A tyrosine on a loop of the target, a putative mTERF-family transcription regulator from Rosa, lay where CDR1 and CDR3 of the starting nanobody met the site. CDR2 rested against nearby helices.

Target sequence: MKTLEIPEHKVPYFISNYYMFNPKVLSNVPHNTLILRAQQVPEASFPLWVCSHLLALSFDSEKVKTNVEKVISMGFDPSSTTFMKALYVVSVTNAAKWKHKMEFYEKWGWTEDDVLLAFRKNPMFMSFSVKNISAKMDFLLNKMGCQPSDLAARPDILTYSLEKQIIPRCSVIRFLQLKGLIVKEDLYIISIVHKNEKWFLERFVIKYEEQAPELQSILQGKMGLGEFGLGFDESG

Starting nanobody: QVQLVESGGGLVQVGGSLRLSCVVSGSIEDVEKTGWYRQAPGKRREMVADIYSTGGTYYAGSVKGRFTISRDNAKKTSYLQMNNVKPEDTGVYYCRLVGDFVYWGQGTQVTVSS

Modelled complex:
């Protein structure tokens, strides 16, 4: 068997995951990498697989083949990092759990095609609890007025912390709107929440710092809109 | 600066067809979606169709199966094909472009006559 090559910065992560698996479970990993090679998965990706998605390769080879075929049938490119994430999710999600998740997302207004679209773009939202996702869906759809299809088209937002990223950024936007400094109708919230921290700071915090010195504290979660008698429940 | 110009509106008979076009001019960073909205007199502006940069299409229930949204990225143009039109399709049709920010066209009138 070839020796696994693990990037140095991943060594602590690999050691932690290794204690979760006994040697008997890990004996499947070398053979299952051959299954991945047969599907043209790049050799350079295998150390990352071991560090991040080892569980997907720990099943017997018939199960791994079945999961690989399923992920390919869903439209994933085996050479992409999205393929690795999809294989992981499919490997740890049995049919009953998958059906439960489908029914849950349909309750929030996603069609079966919407779920598949979102899964192809970022499989990892399927690994979050329904309680976690419900809180994000309620906030984005009911408080911020986003459409279900907006979330399906950019599912990354469902992987962000509600308390540390989604709410603070939306609070900054709402505060600026109520101060008359921006027009909400000119903004696409899904994109704004997705932007990197530097972009958001420069565009919405630093730009208005003199007119609204509270913004940095609001973004950091140190102050809420309620401390100013404000909230998200404004209807036009 | 970004500008949206709708064209192709006009008078169409019940059961007929019409094709709306929206040409985008100016510098646009990343487009998330384009769409068509409509407003009948005395009513709120409502979504008709959206097309996402990923190719996903979504329709209002009242137009599903009759209208088709499409785009030509090379021409920076969005289209709304309206088939089997009904009197309730009458209104001003607005093109909407969404990236980080939202842009609207000035609208084009569609009138469905019997």
């Amino acid at each position: 068997m070839k020796t696994l090559e693990i990037p140095e910065h991943k060594v602590p992560y690999f050691i932690s995951n290794y204690y979760m698996f006994n040697p008997k479970v890990l004996s499947n990993v070398p053979h299952n990498t051959l299954i991945l090679r047969a599907q043209q998965v790049p050799e350079a990706s295998f150390p990352l697989w071991v560090c991040s998605h080892l569980l997907a390769l720990s099943f017997d080879s018939e199960k791994v083949k079945t999961n690989v075929e399923k992920v390919i049938s869903m439209g994933f490119d085996p050479s992409s990092t999205t393929f690795m994430k999809a294989l992981y999710v499919v490997s740890v999600t049995n049919a009953a759990k998958w059906k439960h998740k489908m029914e849950f997302y349909e309750k929030w207004g996603w069609t079966e095609d919407d779920v598949l679209l979102a899964f192809r773009k970022n499989p990892m939202f399927m690994s979050f609890s329904v309680k976690n996702i419900s809180a994000k869906m309620d906030f984005l759809l009911n408080k911020m007025g986003c459409q279900p299809s907006d979330l399906a088209a950019r599912p990354d937002i469902l992987t962000y912390s509600l308390e540390k990223q989604i709410i603070p950024r939306c609070s900054v936007i709402r505060f600026l709107q109520l101060k008359g400094l921006i027009v909400k109708e000119d903004l696409y919230i899904i994109s704004i929440v997705h932007k990197n921290e530097k972009w958001f700071l420069e565009r919405f915090v630093i730009k208005y710092e003199e007119q609204a010195p509270e913004l940095q504290s609001i973004l950091q979660g140190k102050m809420g809109l309620g401390e100013f008698g404000l909230g998200f429940d404004e209807s036009g | 600066q970004v500008q949206l110009v709708e064209s192709g509106g006009g008078l169409v008979q019940v059961g007929g067809s019409l094709r709306l076009s929206c040409v985008v001019s100016g510098s646009i960073e990343d487009v998330e979606k384009t769409g068509w909205y409509r407003q009948a007199p005395g009513k709120r502006r409502e979504m008709v169709a959206d097309i996402y940069s990923t190719g996903g299409t979504y329709y209002a229930g009242s137009v599903k199966g009759r209208f088709t949204i499409s785009r030509d990225n090379a021409k920076k143009t969005s289209y709304l094909q309206m088939n089997n039109v009904k009197p309730e399709d009458t209104g001003v049709y607005y093109c909407r472009l969404v990236g980080d920010f939202v842009y609207w066209g000035q609208g084009t009138q569609v009138t469905v006559s019997s």

All structures and binding effects here were computed, so experiments might tell a different story. Numbering is sequential along each chain and follows no antibody scheme. Each substitution was made in the parent, the best binder up to that point.

Trial 1 made D100Y in CDR3. Asp100 had formed a salt bridge with target Lys195, hydrogen-bonded to Ser191, lain against Trp199 and paired backbones with the loop tyrosine, Tyr188. D100Y was predicted to be a large setback. The variant had no reliable pose, so the lost salt bridge was only a possible cause.

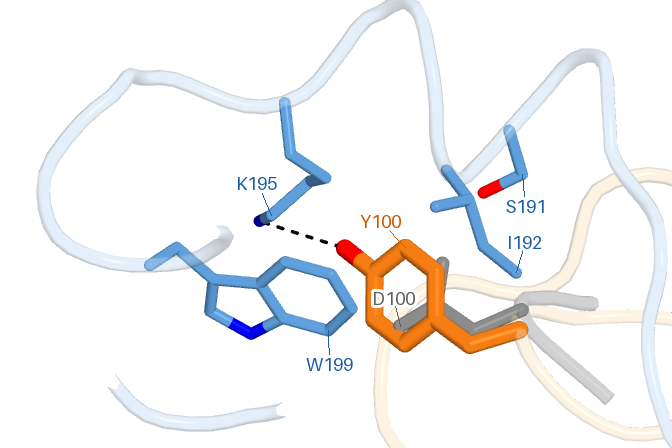
D100Y, with the old side chain gray, the new one orange, and target Ser191, Lys195 and Trp199 blue. The close-ups each come from a single predicted structure, whose polar contacts are dashed; the text goes by what most predictions agree on, which may be fewer bonds.

Trial 2 made Y52K in CDR2, where Tyr52 had hydrogen-bonded to target Ser149 and Asp150 and rested on Ala153. The binder bearing Y52K was predicted to stick far worse than the parent. It could not be placed with confidence; a flexible lysine probably could not replace a rigid ring tipped with a hydroxyl.

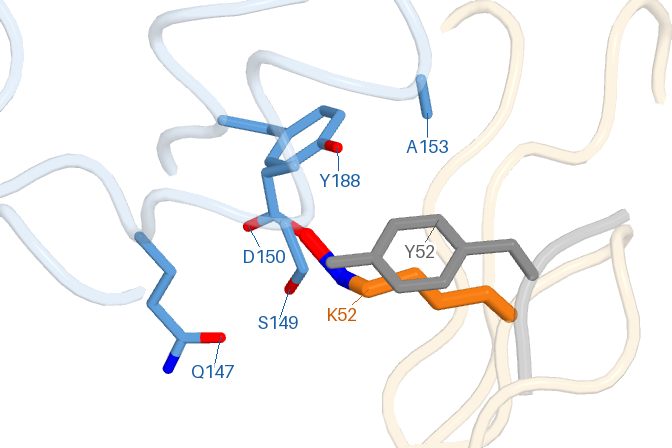
Y52K beside target Ser149, Asp150 and Ala153.

Trial 3 made V102E in CDR3. Val102 had leaned on target Asp186 and shared a backbone hydrogen bond with it. The substitution seemed to leave computed affinity much lower. No dependable pose emerged, plausibly because the new carboxylate was repelled by target Glu185 and Asp186.

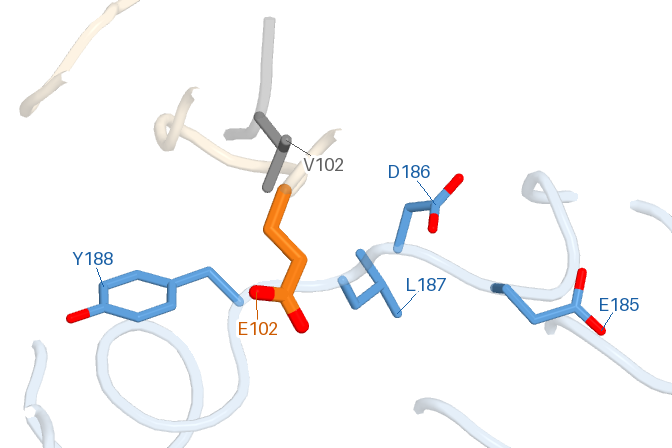
V102E near target Glu185, Asp186 and Leu187.

Trial 4 made Y58W in CDR2, replacing a tyrosine that hydrogen-bonded to target Asp114 and touched Ser149. As modelled, Y58W was likely a major setback. Its contacts could not be assigned, but tryptophan lacks the hydroxyl that presumably reached Asp114.

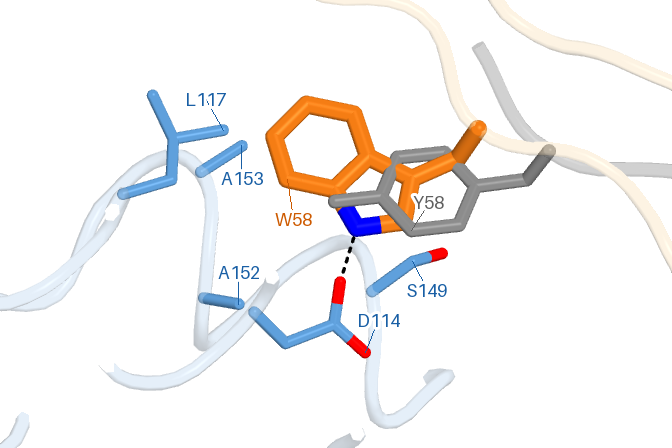
Y58W with target Asp114, Leu117 and Ser149.

Trial 5 made Y52W, changing the ring that sat against target Ser149, Asp150 and Ala153. This binder was expected to hold the target far more weakly than the parent. Its pose was uncertain, suggesting that aromatic character alone was not enough here.

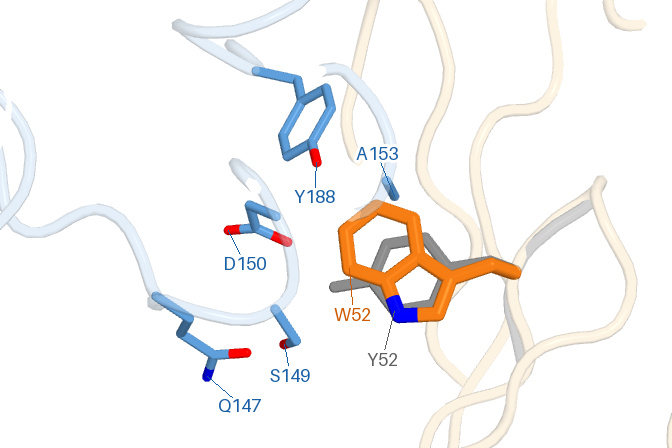
Y52W laid onto the parent's pose, near target Ser149, Asp150 and Ala153.

Trial 6 made E32R in CDR1. Glu32 had formed a salt bridge with target Arg154 and pressed against Tyr188. Predicted affinity appeared to fall sharply. There was no trustworthy pose, and the charge reversal had probably turned attraction to Arg154 into repulsion.

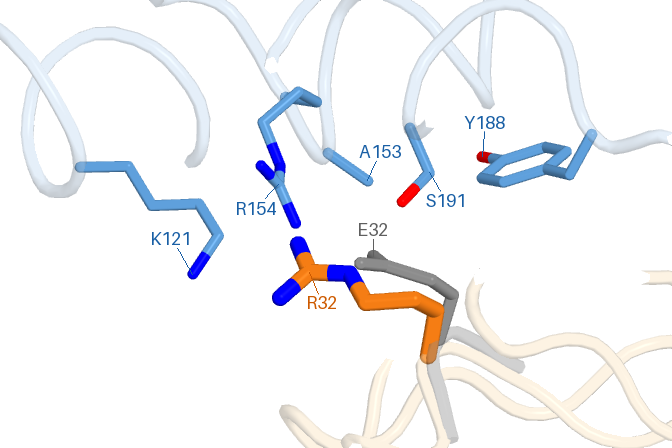
E32R near target Lys121, Arg154 and Tyr188.

Trial 7 made F101L in CDR3, where Phe101 had lain against target Leu187 and Arg203. F101L was predicted to be a wash and was not kept. Leu101 only grazed Arg203, and the binder lost its backbone pairing with target Tyr188 and Asp186, along with the hydrogen bond to Ser191. Binder Asp50 also came close to the like charge of target Asp150. A new salt bridge from binder Asp30 to target Lys195 and a hydrogen bond from binder Trp104 to the backbone of target Glu185 may have offset those costs.

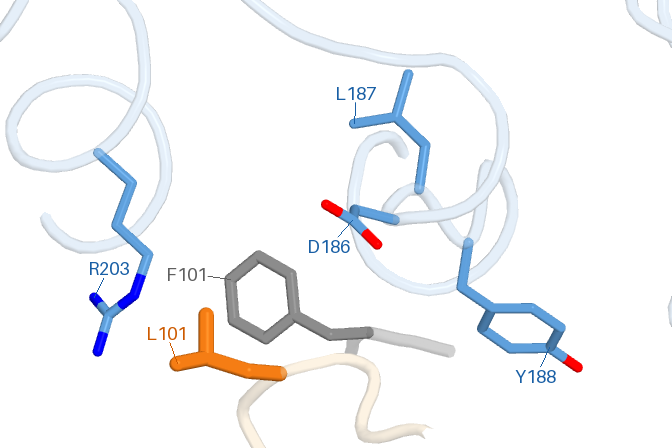
F101L beside target Leu187 and Arg203.

Trial 8 made Y52F, removing only the hydroxyl from the tyrosine that bonded to target Ser149 and Asp150. The binder bearing it was computed to stick far worse than the parent, and no clear pose was found. Since lysine and tryptophan had fared similarly, the hydroxyl's hydrogen bonds were the likeliest requirement.

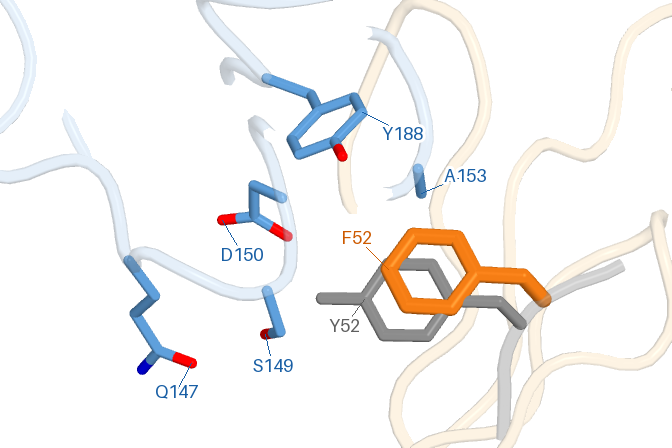
Y52F with target Ser149, Asp150 and Ala153.

Trial 9 made V98L in CDR3, at a valine nestled against target Tyr188. It seemed to leave modelled affinity far lower. The variant could not be positioned reliably; perhaps the longer leucine did not fit beside the target's ring.

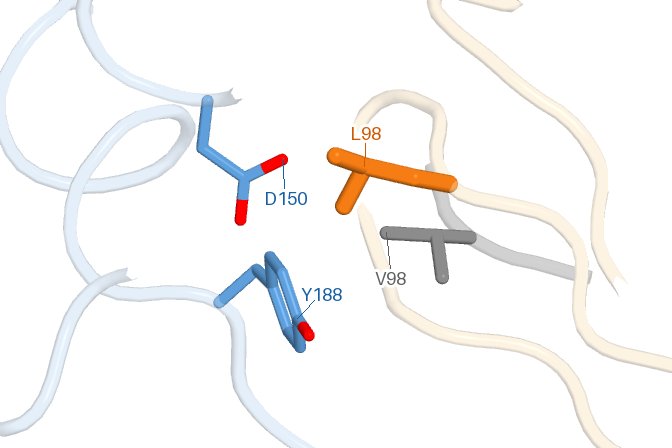
V98L near target Asp150 and Tyr188.

Trial 10 made T54A in CDR2, where Thr54 had touched target Lys121. T54A was predicted to be an improvement and was carried forward. Ala54 kept the Lys121 contact and also met target Ala153. The smaller, nonpolar side chain may have let CDR2 settle closer to the helices.

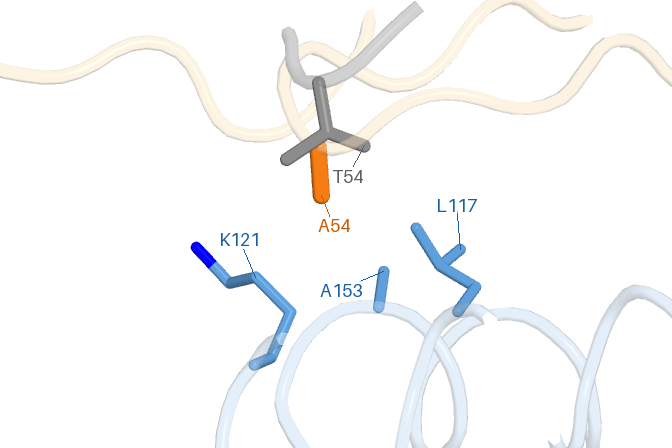
T54A among target Leu117, Lys121 and Ala153.

Trial 11 made G99F in CDR3, at a glycine that only brushed target Tyr188 and Ser191. The binder bearing G99F was predicted to stick worse than its T54A parent. Phe99 made the same glancing contacts, which did not explain the decline, though the loop may have needed glycine's flexibility.

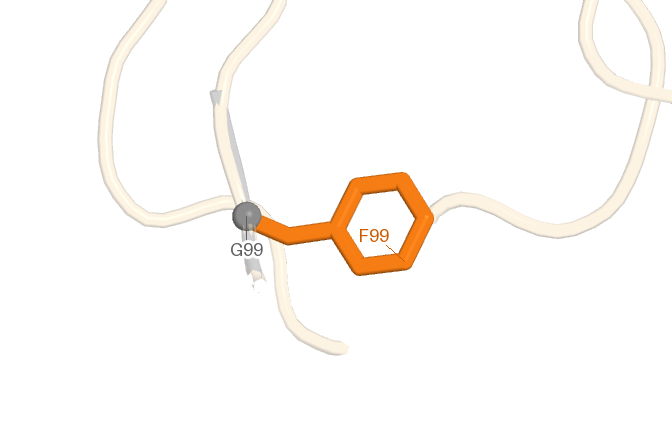
G99F, with no target residue near enough to draw.

Trial 12 made D100Y again, now alongside T54A. Asp100 still had its links to target Tyr188, Ser191, Lys195 and Trp199. The substitution appeared to leave predicted affinity higher, and T54A+D100Y became the parent. Tyr100 kept the backbone bond to Tyr188 and lay against target Ile192, Trp199 and Phe204, so covering this hydrophobic patch probably repaid the lost salt bridge. Binder Glu32 took up a hydrogen bond to target Ser191, while binder Phe101 left target Trp199 and Arg203 for Asp186. Only Ala54 distinguished this variant from that of trial 1, so the benefit depended on the background, for reasons the contacts did not reveal.

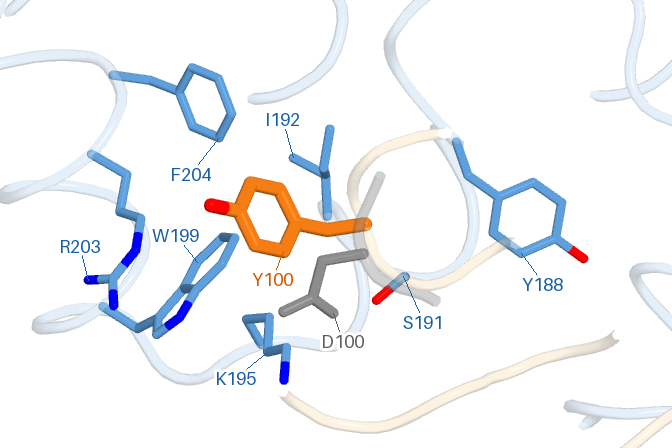
D100Y with target Ile192, Lys195, Trp199 and Phe204.

Trial 13 made T34Q in CDR1, at a threonine with no lasting target contact. T34Q was likely an improvement in computed binding, and it joined the parent. Gln34 had no persistent contact either, but binder Tyr100 and Val102 both gained packing against target Leu187. The effect was presumably indirect, perhaps through the positioning of CDR3.

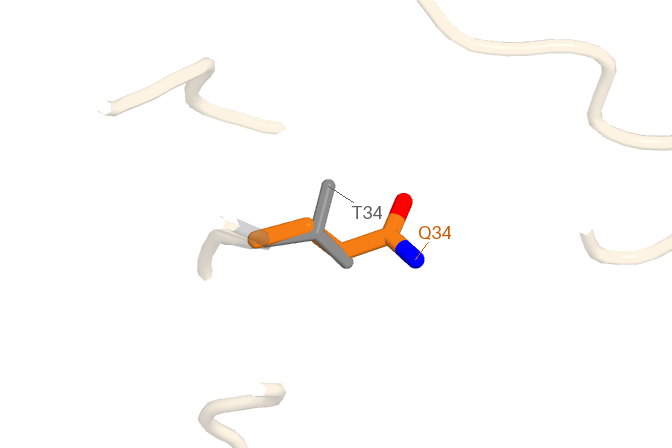
T34Q, with no target residue within drawing range.

Trial 14 made Y58F, where Tyr58 had hydrogen-bonded to target Asp114 and rested against it and Ser149. This binder was expected to stick far worse than the parent. It had no convincing pose, and together with Y58W it pointed to a need for the hydroxyl.

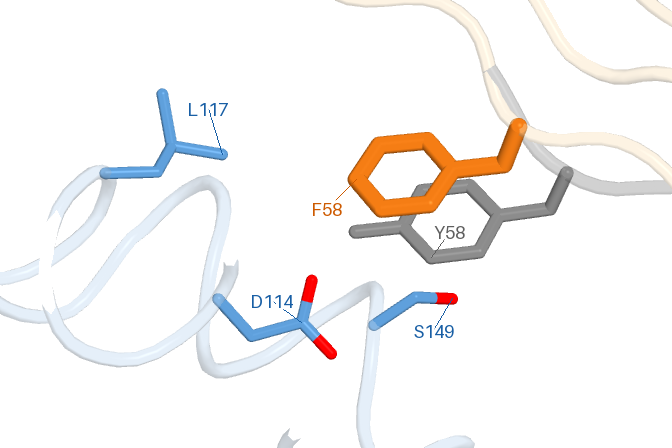
Y58F beside target Asp114, Leu117 and Ser149.

Trial 15 made G55K in CDR2, at a glycine that skimmed target Leu117. It seemed to leave predicted affinity much lower. The new contacts could not be determined. A long, charged side chain may have suited neither the neighboring leucine nor the shape of the loop.

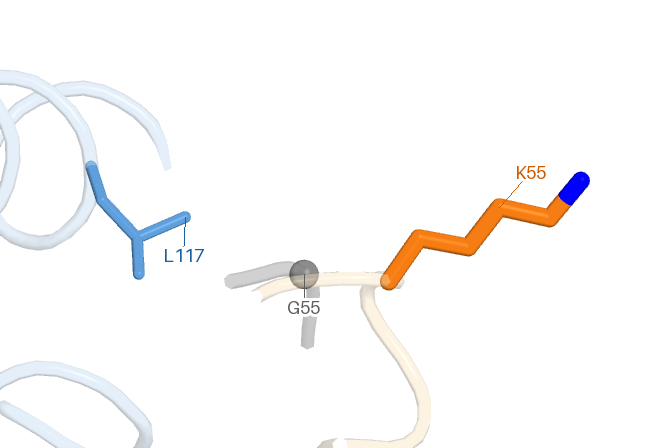
G55K near target Leu117.

Trial 16 made Y100F. The Tyr100 ring had sat among target Leu187, Ile192, Trp199 and Phe204. Y100F was predicted to be a large setback. Phe100 kept the backbone bond to target Tyr188 but moved off the hydrophobic patch to Ser191 and Lys195. The backbone of binder Gly99 bonded to Ser191, and binder Phe101 replaced Val102 on Leu187. The hydroxyl may have helped orient the ring, although no partner for it was evident.

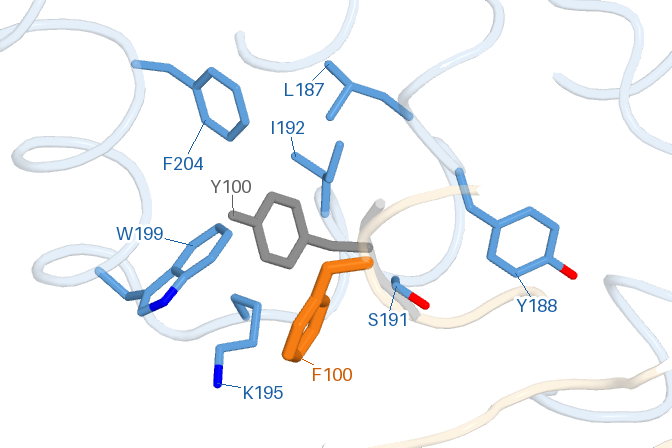
Y100F among target Ser191, Ile192, Lys195, Trp199 and Phe204.

Trial 17 made E29D in CDR1, where Glu29 had hydrogen-bonded to target Trp199. The binder bearing E29D was modelled as sticking far worse than the parent. Asp29 held no stable target contact, and binder Phe101 again displaced Val102 from target Leu187. With the charge unchanged, the shorter side chain probably just could not reach Trp199.

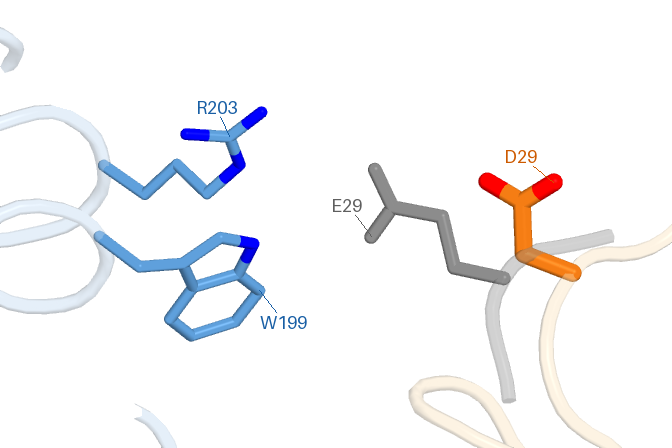
E29D near target Trp199 and Arg203.

The best design overall was T54A+D100Y+T34Q, which had a confidently modelled interface and was predicted to bind far better than the starting nanobody.

Final sequence: QVQLVESGGGLVQVGGSLRLSCVVSGSIEDVEKQGWYRQAPGKRREMVADIYSAGGTYYAGSVKGRFTISRDNAKKTSYLQMNNVKPEDTGVYYCRLVGYFVYWGQGTQVTVSS

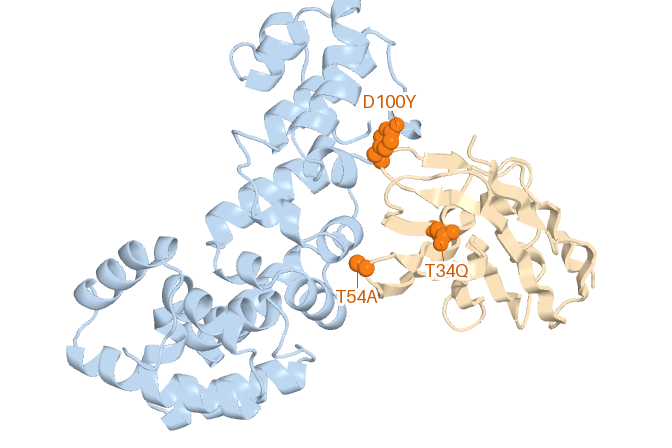
The final complex, with the target pale blue, the binder pale orange and the substituted side chains as orange spheres.

Against the target's helices, the predictions favored tyrosines at binder positions 52 and 58, hydrogen-bonding to target Ser149 and Asp150 and to Asp114 respectively, with small residues at 54 and 55. Along the target's Asp186 to Tyr188 loop, they favored backbone pairing from CDR3, valines at 98 and 102, and glycine at 99. Once Ala54 was present, binder Tyr100 was preferred on the hydrophobic patch around target Trp199, and binder Gln34 seemed to help indirectly. Position 101 tolerated leucine without gain.

In CDR1, the favored design kept a glutamate at 29 long enough to reach target Trp199, and paired binder Asp30, Glu32 and Lys33 with target Lys195, Arg154 and Asp150 respectively, though positions 30 and 33 were never varied. The predictions argued against losing the hydroxyl of Tyr52, Tyr58 or Tyr100, adding bulk at 55, 98 or 99, shortening Glu29, and placing like charges beside target Arg154 or Asp186.